# Tuning a minibinder against a nuclear transport factor 2 family protein

The target is a nuclear transport factor 2 family protein from Paraburkholderia.

Target sequence: MSSALEVGSAFMTCLAQHDVNGALTMCAPHCSIQIVPLALEGAIHVEGRAFFENWFHAFPDLSLTTRRMFATRDDVVAVETSFDGTQANAFLGAINQEKHVDLDEAWLLRVNADYIENVKLRWCQNQLYRRLAVRRLDRVTITT

Starting binder: QDRSDPENMTHEELAEIFNMLFSGGPESEDLTVADILKVPEEDLREFLLDIAPEAVEEYLESQ

Predicted starting complex, target first:
């Protein structure tokens, strides 16, 4: 039996390698995902897989770094990650403008025995939009 | 003490913000503030300031 921290660490290691299949083996068949900024709630093996695949497609050079990981109780792990990447394809409705993104994210993983049963993911949507549009907003001062 | 300064927030206030950000959804066994208070105060503060600075600001403005 693995601790919740060990399960969470293995899950994040797989995602850092862009290994969606490996990450999903850590998830129970009924594992749910909530992606808070998108108001999305679904099955990790369906909507979650689609999100992760789109994320790594949009940022093929994506670097995902775990900054902090702590248990809030024995079965719940909070993870702070930083993602860095240069947009190469459309992402979440934003057309590709080749912007660099550097964004902090928070994950909450509920673990039962050796498997994740719920993933909750959030980031600051205002910060994401600023990163994706900051270079356009930075051009505002060049209107003359 | 300056109530608009995140460094002056209490452990319980930080735990309440954390719970607000992650509560809700279809699961019946959501975290409680008591569960979150098991996390060291400074870890909660640094986490929240990194991932949700606007939520911290909103909380402080509502106080």
């Amino acid at each position: 039996m693995s601790s919740a921290l060990e399960v969470g660490s293995a899950f994040m290691t797989c995602l850092a390698q862009h290994d969606v299949n490996g990450a999903l083996t850590m998830c129970a068949p009924h594992c749910s995902i909530q992606i808070v900024p998108l108001a999305l709630e679904g099955a990790i093996h369906v909507e979650g897989r689609a999100f992760f695949e789109n994320w790594f497609h949009a940022f093929p050079d994506l670097s995902l770094t775990t900054r902090r990981m702590f248990a809030t109780r024995d079965d719940v792990v909070a993870v702070e990650t930083s993602f860095d990447g240069t947009q190469a394809n459309a992402f979440l409705g934003a057309i590709n403008q080749e912007k660099h993104v550097d964004l902090d994210e928070a994950w909450l993983l509920r673990v039962n025995a050796d498997y994740i049963e719920n993933v909750k993911l959030r980031w600051c949507q205002n910060q994401l939009y600023r990163r994706l549009a900051v270079r356009r907003l930075d051009r505002v001062t060049i209107t003359t | 003490q300056d109530r608009s300064d995140p460094e002056n927030m209490t452990h319980e206030e930080l735990a309440e913000i954390f719970n607000m950000l992650f509560s809700g959804g279809p699961e019946s066994e959501d975290l409680t503030v008591a569960d979150i208070l098991k996390v060291p105060e400074e870890d909660l503060r640094e986490f929240l300031l990194d991932i949700a600075p606007e939520a911290v600001e909103e909380y402080l403005e509502s106080q």

Every structure and change in binding described here is computed, not measured.

## 1. L21I, S28D, I51V

In the starting binder, L21 in helix 1 rests against target R122, I51 in helix 3 meets target E80 and A106, and loop residue S28 has no steady partner. Set against the start, this variant's predicted binding is superior, making it the running best.

I21 keeps its contact and D28 stays free. V51 adds target E105 and a backbone hydrogen bond to R122, while binder F22 and G24 lose their backbone bonds to target K120. The smaller valine may let the helix settle closer, though no edit is isolated.

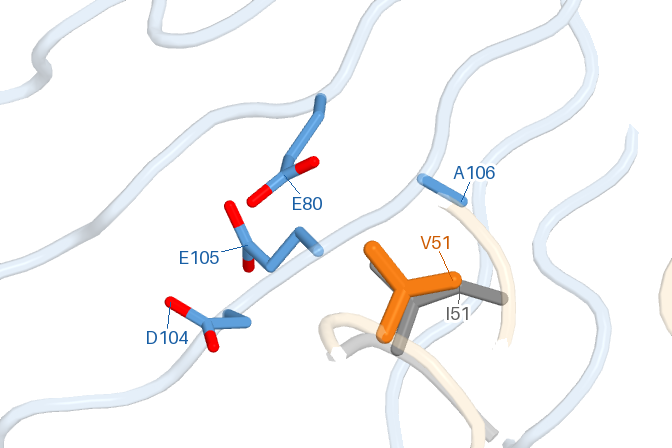
I51V beside target E80, D104, E105 and A106, with the old side chain gray, the new one orange and target residues blue. In every panel, a dashed line is a polar contact in that particular model; the discussion ignores those that don't recur across predictions.

## 2. F18L, V39I, V51G, E54D

Binder F18 in helix 1 covers target T72, A78 and L108, and loop residue V39 touches target F70 and T72. V51 sits on the target's strands, while E54 in helix 4 reaches target C124 and R130. In our computational screen, these edits are predicted to weaken binding greatly.

No reliable bound arrangement emerges. Shrinking F18 and V51 probably removes useful nonpolar surface, and glycine may also loosen helix 3.

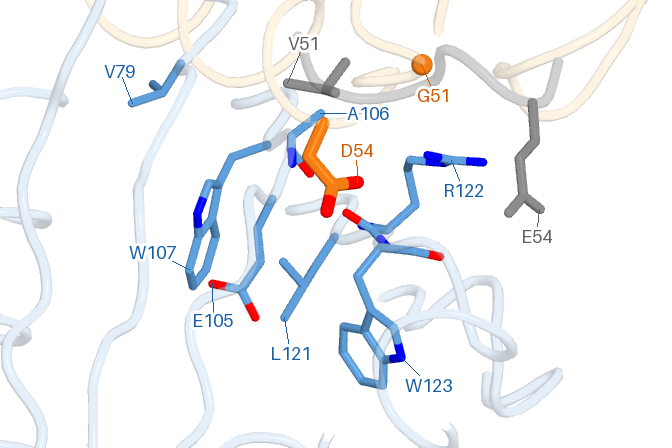
V51G and E54D, laid onto the earlier design's pose, near target E105, A106, R122 and W123.

## 3. D28S, E46Y, D50K, A52E

E46 and D50 in binder helix 3 both form salt bridges with target R68. In the binder's loops, A52 grazes target R122 and D28 is free. The bottom line is much poorer predicted binding.

The binder cannot be placed with confidence. A likely cause is that target R68 loses its acidic partners and faces a lysine of its own charge.

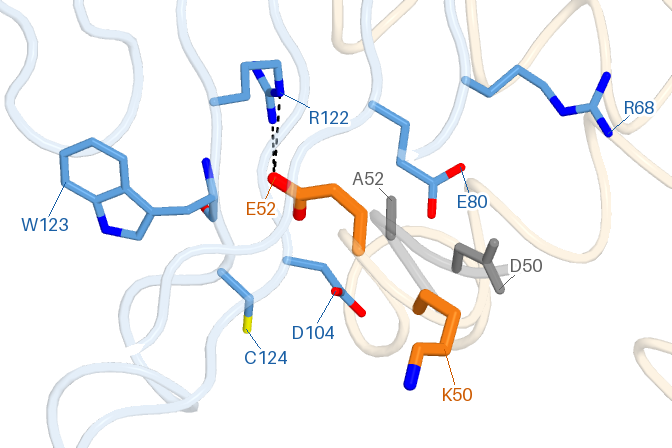
D50K and A52E with target R68, E80, D104 and R122.

## 4. F22W, G25H, D35Q

Binder F22 in helix 1 lies across target A106, W107, L108, K120 and R122. Loop residue G25 brushes target Q34, and D35 in helix 2 pairs with target R73. The predicted verdict is neutral, and the edits are not kept.

W22 covers the same residues, Q35 replaces the salt bridge with a hydrogen bond, and H25 finds no partner. The patch seems to accept a larger aromatic ring without obvious gain.

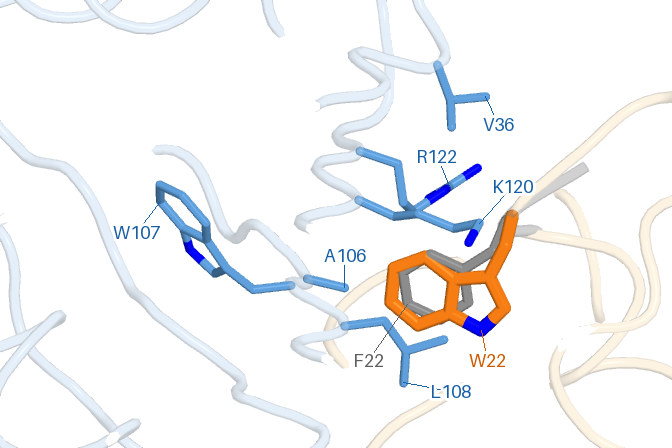
F22W among target A106, W107, L108, K120 and R122.

## 5. F18L, E46Q, V51G

Binder F18 and V51 supply nonpolar contact with the target's strands, and E46 pairs with target R68. The edited binder is predicted to engage the target far less tightly than the running best does.

Its position on the target is uncertain. F18L and V51G also appear in variant 2, which casts suspicion on that pair, although neutralizing E46 could add to the cost.

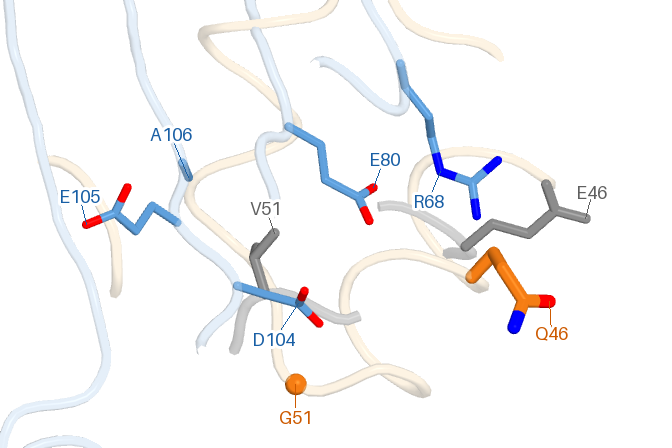
V51G and E46Q, laid onto the earlier design's pose, near target R68, E80 and A106.

## 6. F18L, L31Q, D50T

Binder F18 and loop residue L31 share target T72 and L108, with L31 also reaching target V76. D50 pairs with target R68. By the calculation, these edits appear to compromise binding severely.

L18 only skims target T72, and Q31 has no lasting contact. T50 lies against target E80 and D104 but gives up the salt bridge. A smaller residue and a polar one probably leave the nonpolar patch around target L108 poorly covered.

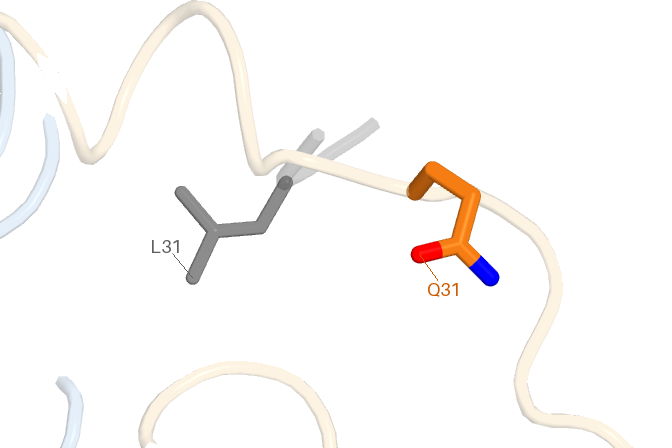
L31Q, with the old binder laid onto the new pose and no target residue close enough to draw.

## 7. I21M, L49E, E57A

Binder I21 leans on target R122, while L49 in helix 3 and E57 in helix 4 make no steady contact. Against the running best, modelled binding is inferior.

M21 still touches target R122, but binder F22 loses its contact there and V51 its backbone bond. E49 and A57 stay free. Flexible methionine may support this cluster less well than branched isoleucine, or the other edits may disturb the binder's helices.

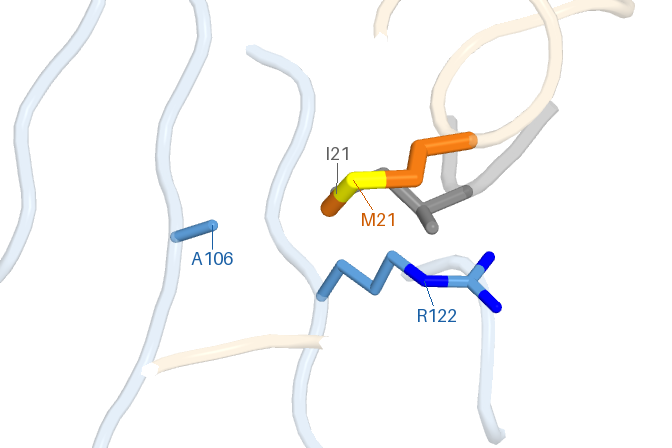
I21M beside target A106 and R122.

## 8. I17V, I21L, D28S, V51I

These edits undo variant 1 and shorten I17 in helix 1. Binder I17 and D28 lack steady partners, whereas I21 and V51 both engage target R122. The screen predicts weaker binding.

I51 loses target E105 and the backbone bond to R122, and binder F22 and F47 lose target W107 and V79 respectively. Together with variant 1, this suggests that valine fits better at position 51, though the accompanying edits may contribute.

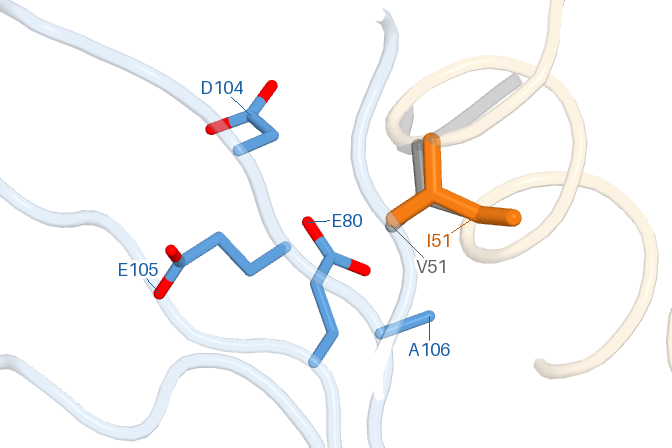
V51I beside target E80, D104, E105 and A106.

## 9. E16K, E41A, A55K

Binder E16, E41 and A55, in helices 1, 3 and 4, have no regular contact with the target. The bottom line is improved predicted binding, and all three edits join the running best.

K55 just reaches target R122, the other two remain free, and binder E29 loses its salt bridge to target R110. These contacts do not explain the gain. Reducing the binder's large negative charge is one possible reason.

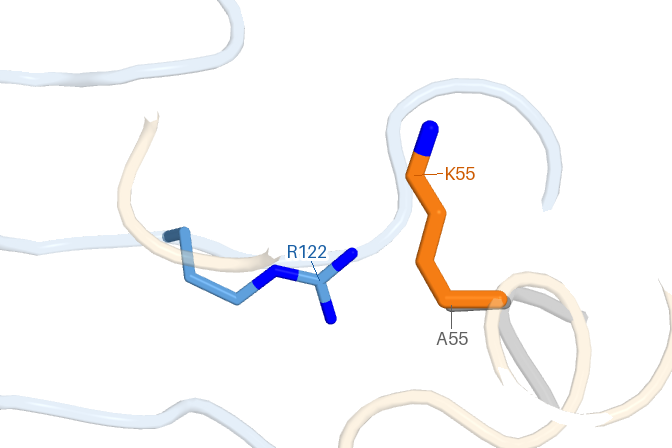
A55K near target R122.

## 10. I21E, F22I, F47Y, D50N

Binder F47 in helix 3 spans target F70, A78, V79, E80 and A106. I21 and F22 meet target R122, and D50 pairs with target R68. Here the computed verdict is strongly unfavorable.

There is no dependable complex to inspect. The edits put a charge and a hydroxyl on nonpolar side chains, remove an aromatic ring and neutralize a salt-bridge partner, and any of these could be costly.

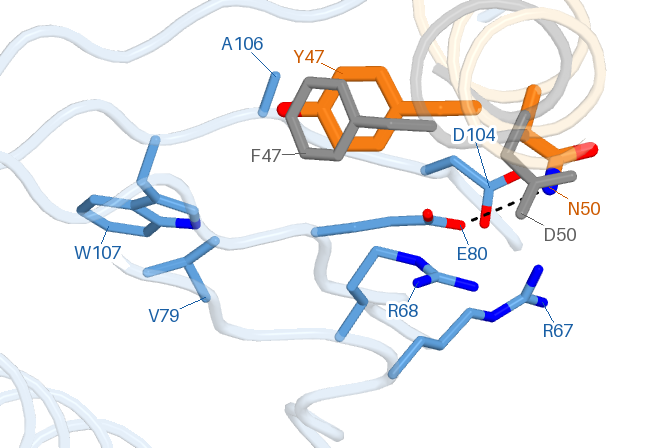
F47Y and D50N with target R68, V79, E80 and A106.

## 11. L31I, A34E, D35N

Binder L31 now contacts target R73, V76 and L108. In helix 2, A34 is free and D35 forms a salt bridge with target R73. This variant is expected to hold the target less tightly than the running best does.

I31 keeps target V76 and L108, but N35 only grazes target T72 and R73. Binder F18 and F22 also lose some packing. Leaving target R73 without a salt bridge may account for part of the decline.

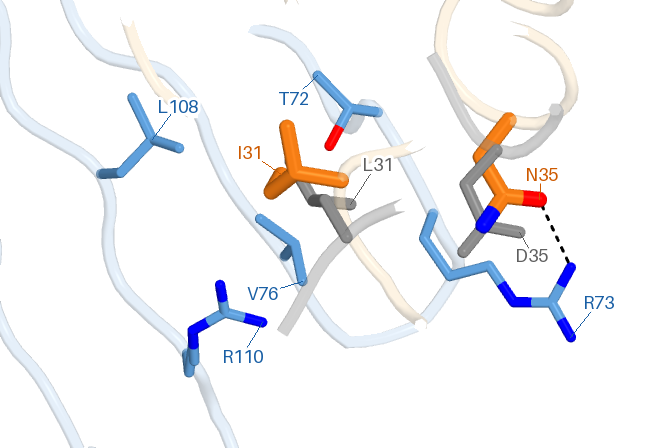
L31I and D35N with target T72, R73, V76, L108 and R110.

## 12. I21Y, V39I, F47Y, A52W

Binder I21 and, faintly, A52 touch target R122, while V39 and F47 share target F70. In the prediction, the edits appear to damage binding badly.

No convincing placement results. Every edit adds bulk, so crowding is plausible. F47Y recurs from variant 10, and its hydroxyl may suit the largely nonpolar site poorly.

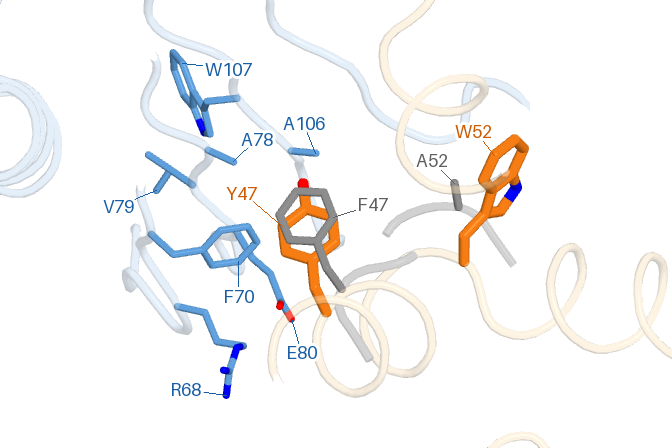
F47Y and A52W with target F70, A78, V79, E80 and A106.

## 13. I21D, D30A, V51Y

Binder loop residue D30 forms a salt bridge with target K120 and a backbone hydrogen bond to R73. I21 rests on target R122, and V51 on target E80, E105 and A106. Compared with the running best, predicted binding is far inferior.

The new contacts cannot be trusted. Tyrosine may be too large for the valine's site, while the other edits remove nonpolar surface and a charge pair.

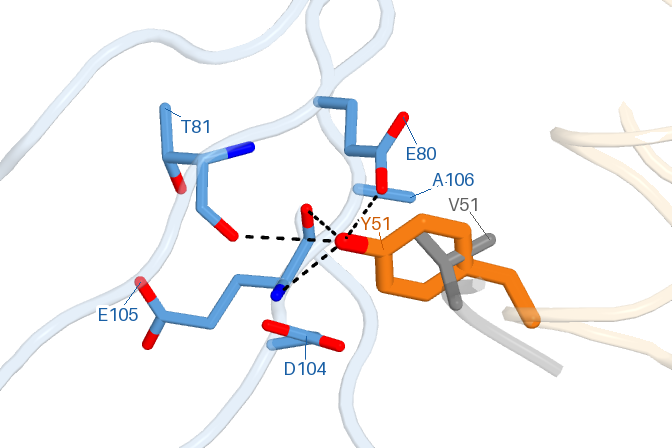
V51Y near target E80, T81, D104, E105 and A106.

## 14. F18V, S23F, L31V

Binder F18 and L31 both cover target L108, and loop residue S23 lightly touches target V36. Our screen predicts a large loss of binding.

The binder finds no well-defined position. As in variant 6, positions 18 and 31 both lose nonpolar bulk, which probably uncovers the same patch. The effect of F23 cannot be separated.

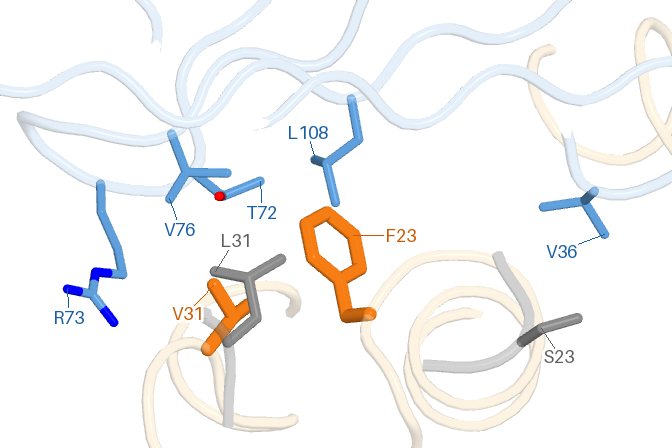
L31V and S23F with target V36, T72, R73, V76 and L108.

## 15. Q1N, L31I, D35N, K38G

Binder L31 and D35 both contact target R73, K38 in helix 2 brushes target T72, and terminal Q1 is free. The computed bottom line is improved binding, and this variant becomes the running best.

I31 lies against target L108 and K120, N35 makes only glancing contact, and N1 and G38 are free. Target R73 gains a salt bridge from binder D30 and a backbone hydrogen bond from binder E29.

L31I and D35N also occur in the weaker-ranked variant 11, so context matters. Glycine at 38, or the absence of A34E, may let the loop rearrange and supply target R73 with a replacement acid.

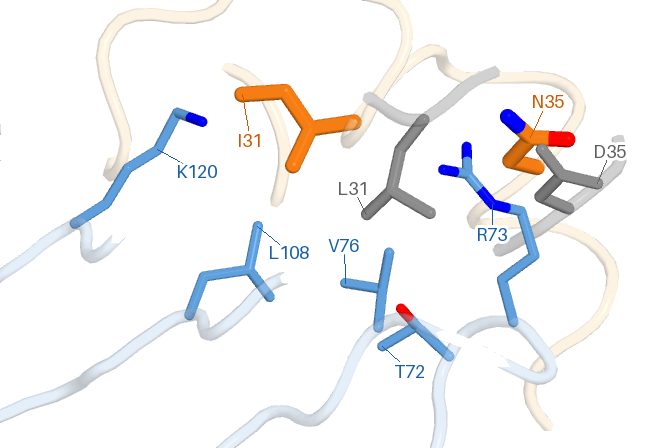
L31I and D35N with target T72, R73, V76, L108 and K120.

## 16. N35D, V39I, V51G

Binder N35 skims target T72 and R73, V39 meets target F70 and T72, and V51 sits on target E80, E105 and A106. The predicted verdict is heavily unfavorable.

No credible bound structure is obtained. Earlier designs tolerate D35, so suspicion falls on V51G, which removes an interface side chain, and V39I, which enlarges one.

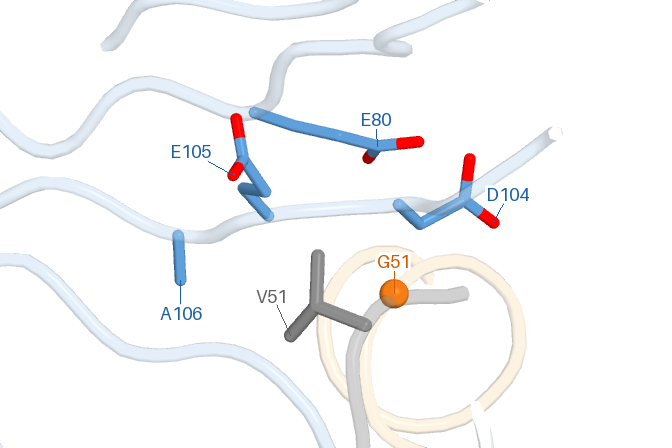
V51G, laid onto the earlier design's pose, near target E80, D104, E105 and A106.

## What the target wants from a binder

The overall best is variant 15, which also carries the edits of variants 1 and 9. Its interface is confidently modelled, and its predicted binding is far better than the starting design's.

Final binder: NDRSDPENMTHEELAKIFNMIFSGGPEDEDITVANILGVPAEDLREFLLDVAPEKVEEYLESQ

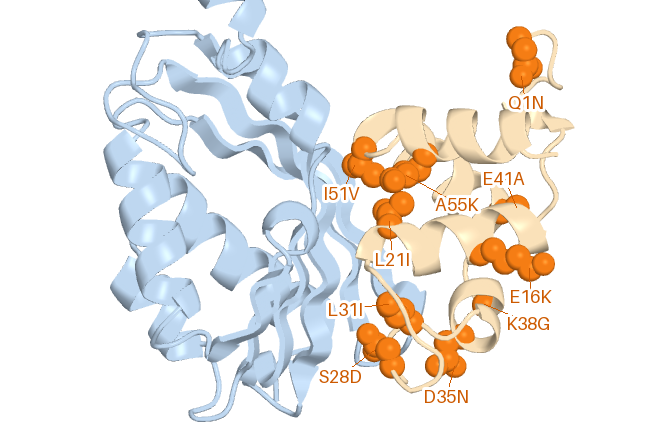
The final complex, with the target pale blue, the binder pale orange and side chains that differ from the start as orange spheres.

The predictions favor a closely fitted nonpolar face over the target's strands, though grouped edits make each preference an inference. On the binder, that means phenylalanine at 18 and 47, an aromatic ring at 22, isoleucine at 21, leucine or isoleucine at 31, and compact valines at 39 and 51.

Around this face, they favor acids opposite the target's basic residues. Binder E46 and D50 pair with target R68, binder E54 with target R122, and binder D28 with target K120. Binder D30 reaches target R73, R110 and K120. Away from the interface, less negative charge may help.

The predictions argue against shrinking binder F18, making 21 acidic, or putting a small or polar residue at 31. They also disfavor variants with isoleucine at 39, tyrosine at 47, or glycine or tyrosine at 51, and those that leave target R68 or R73 short of acidic partners.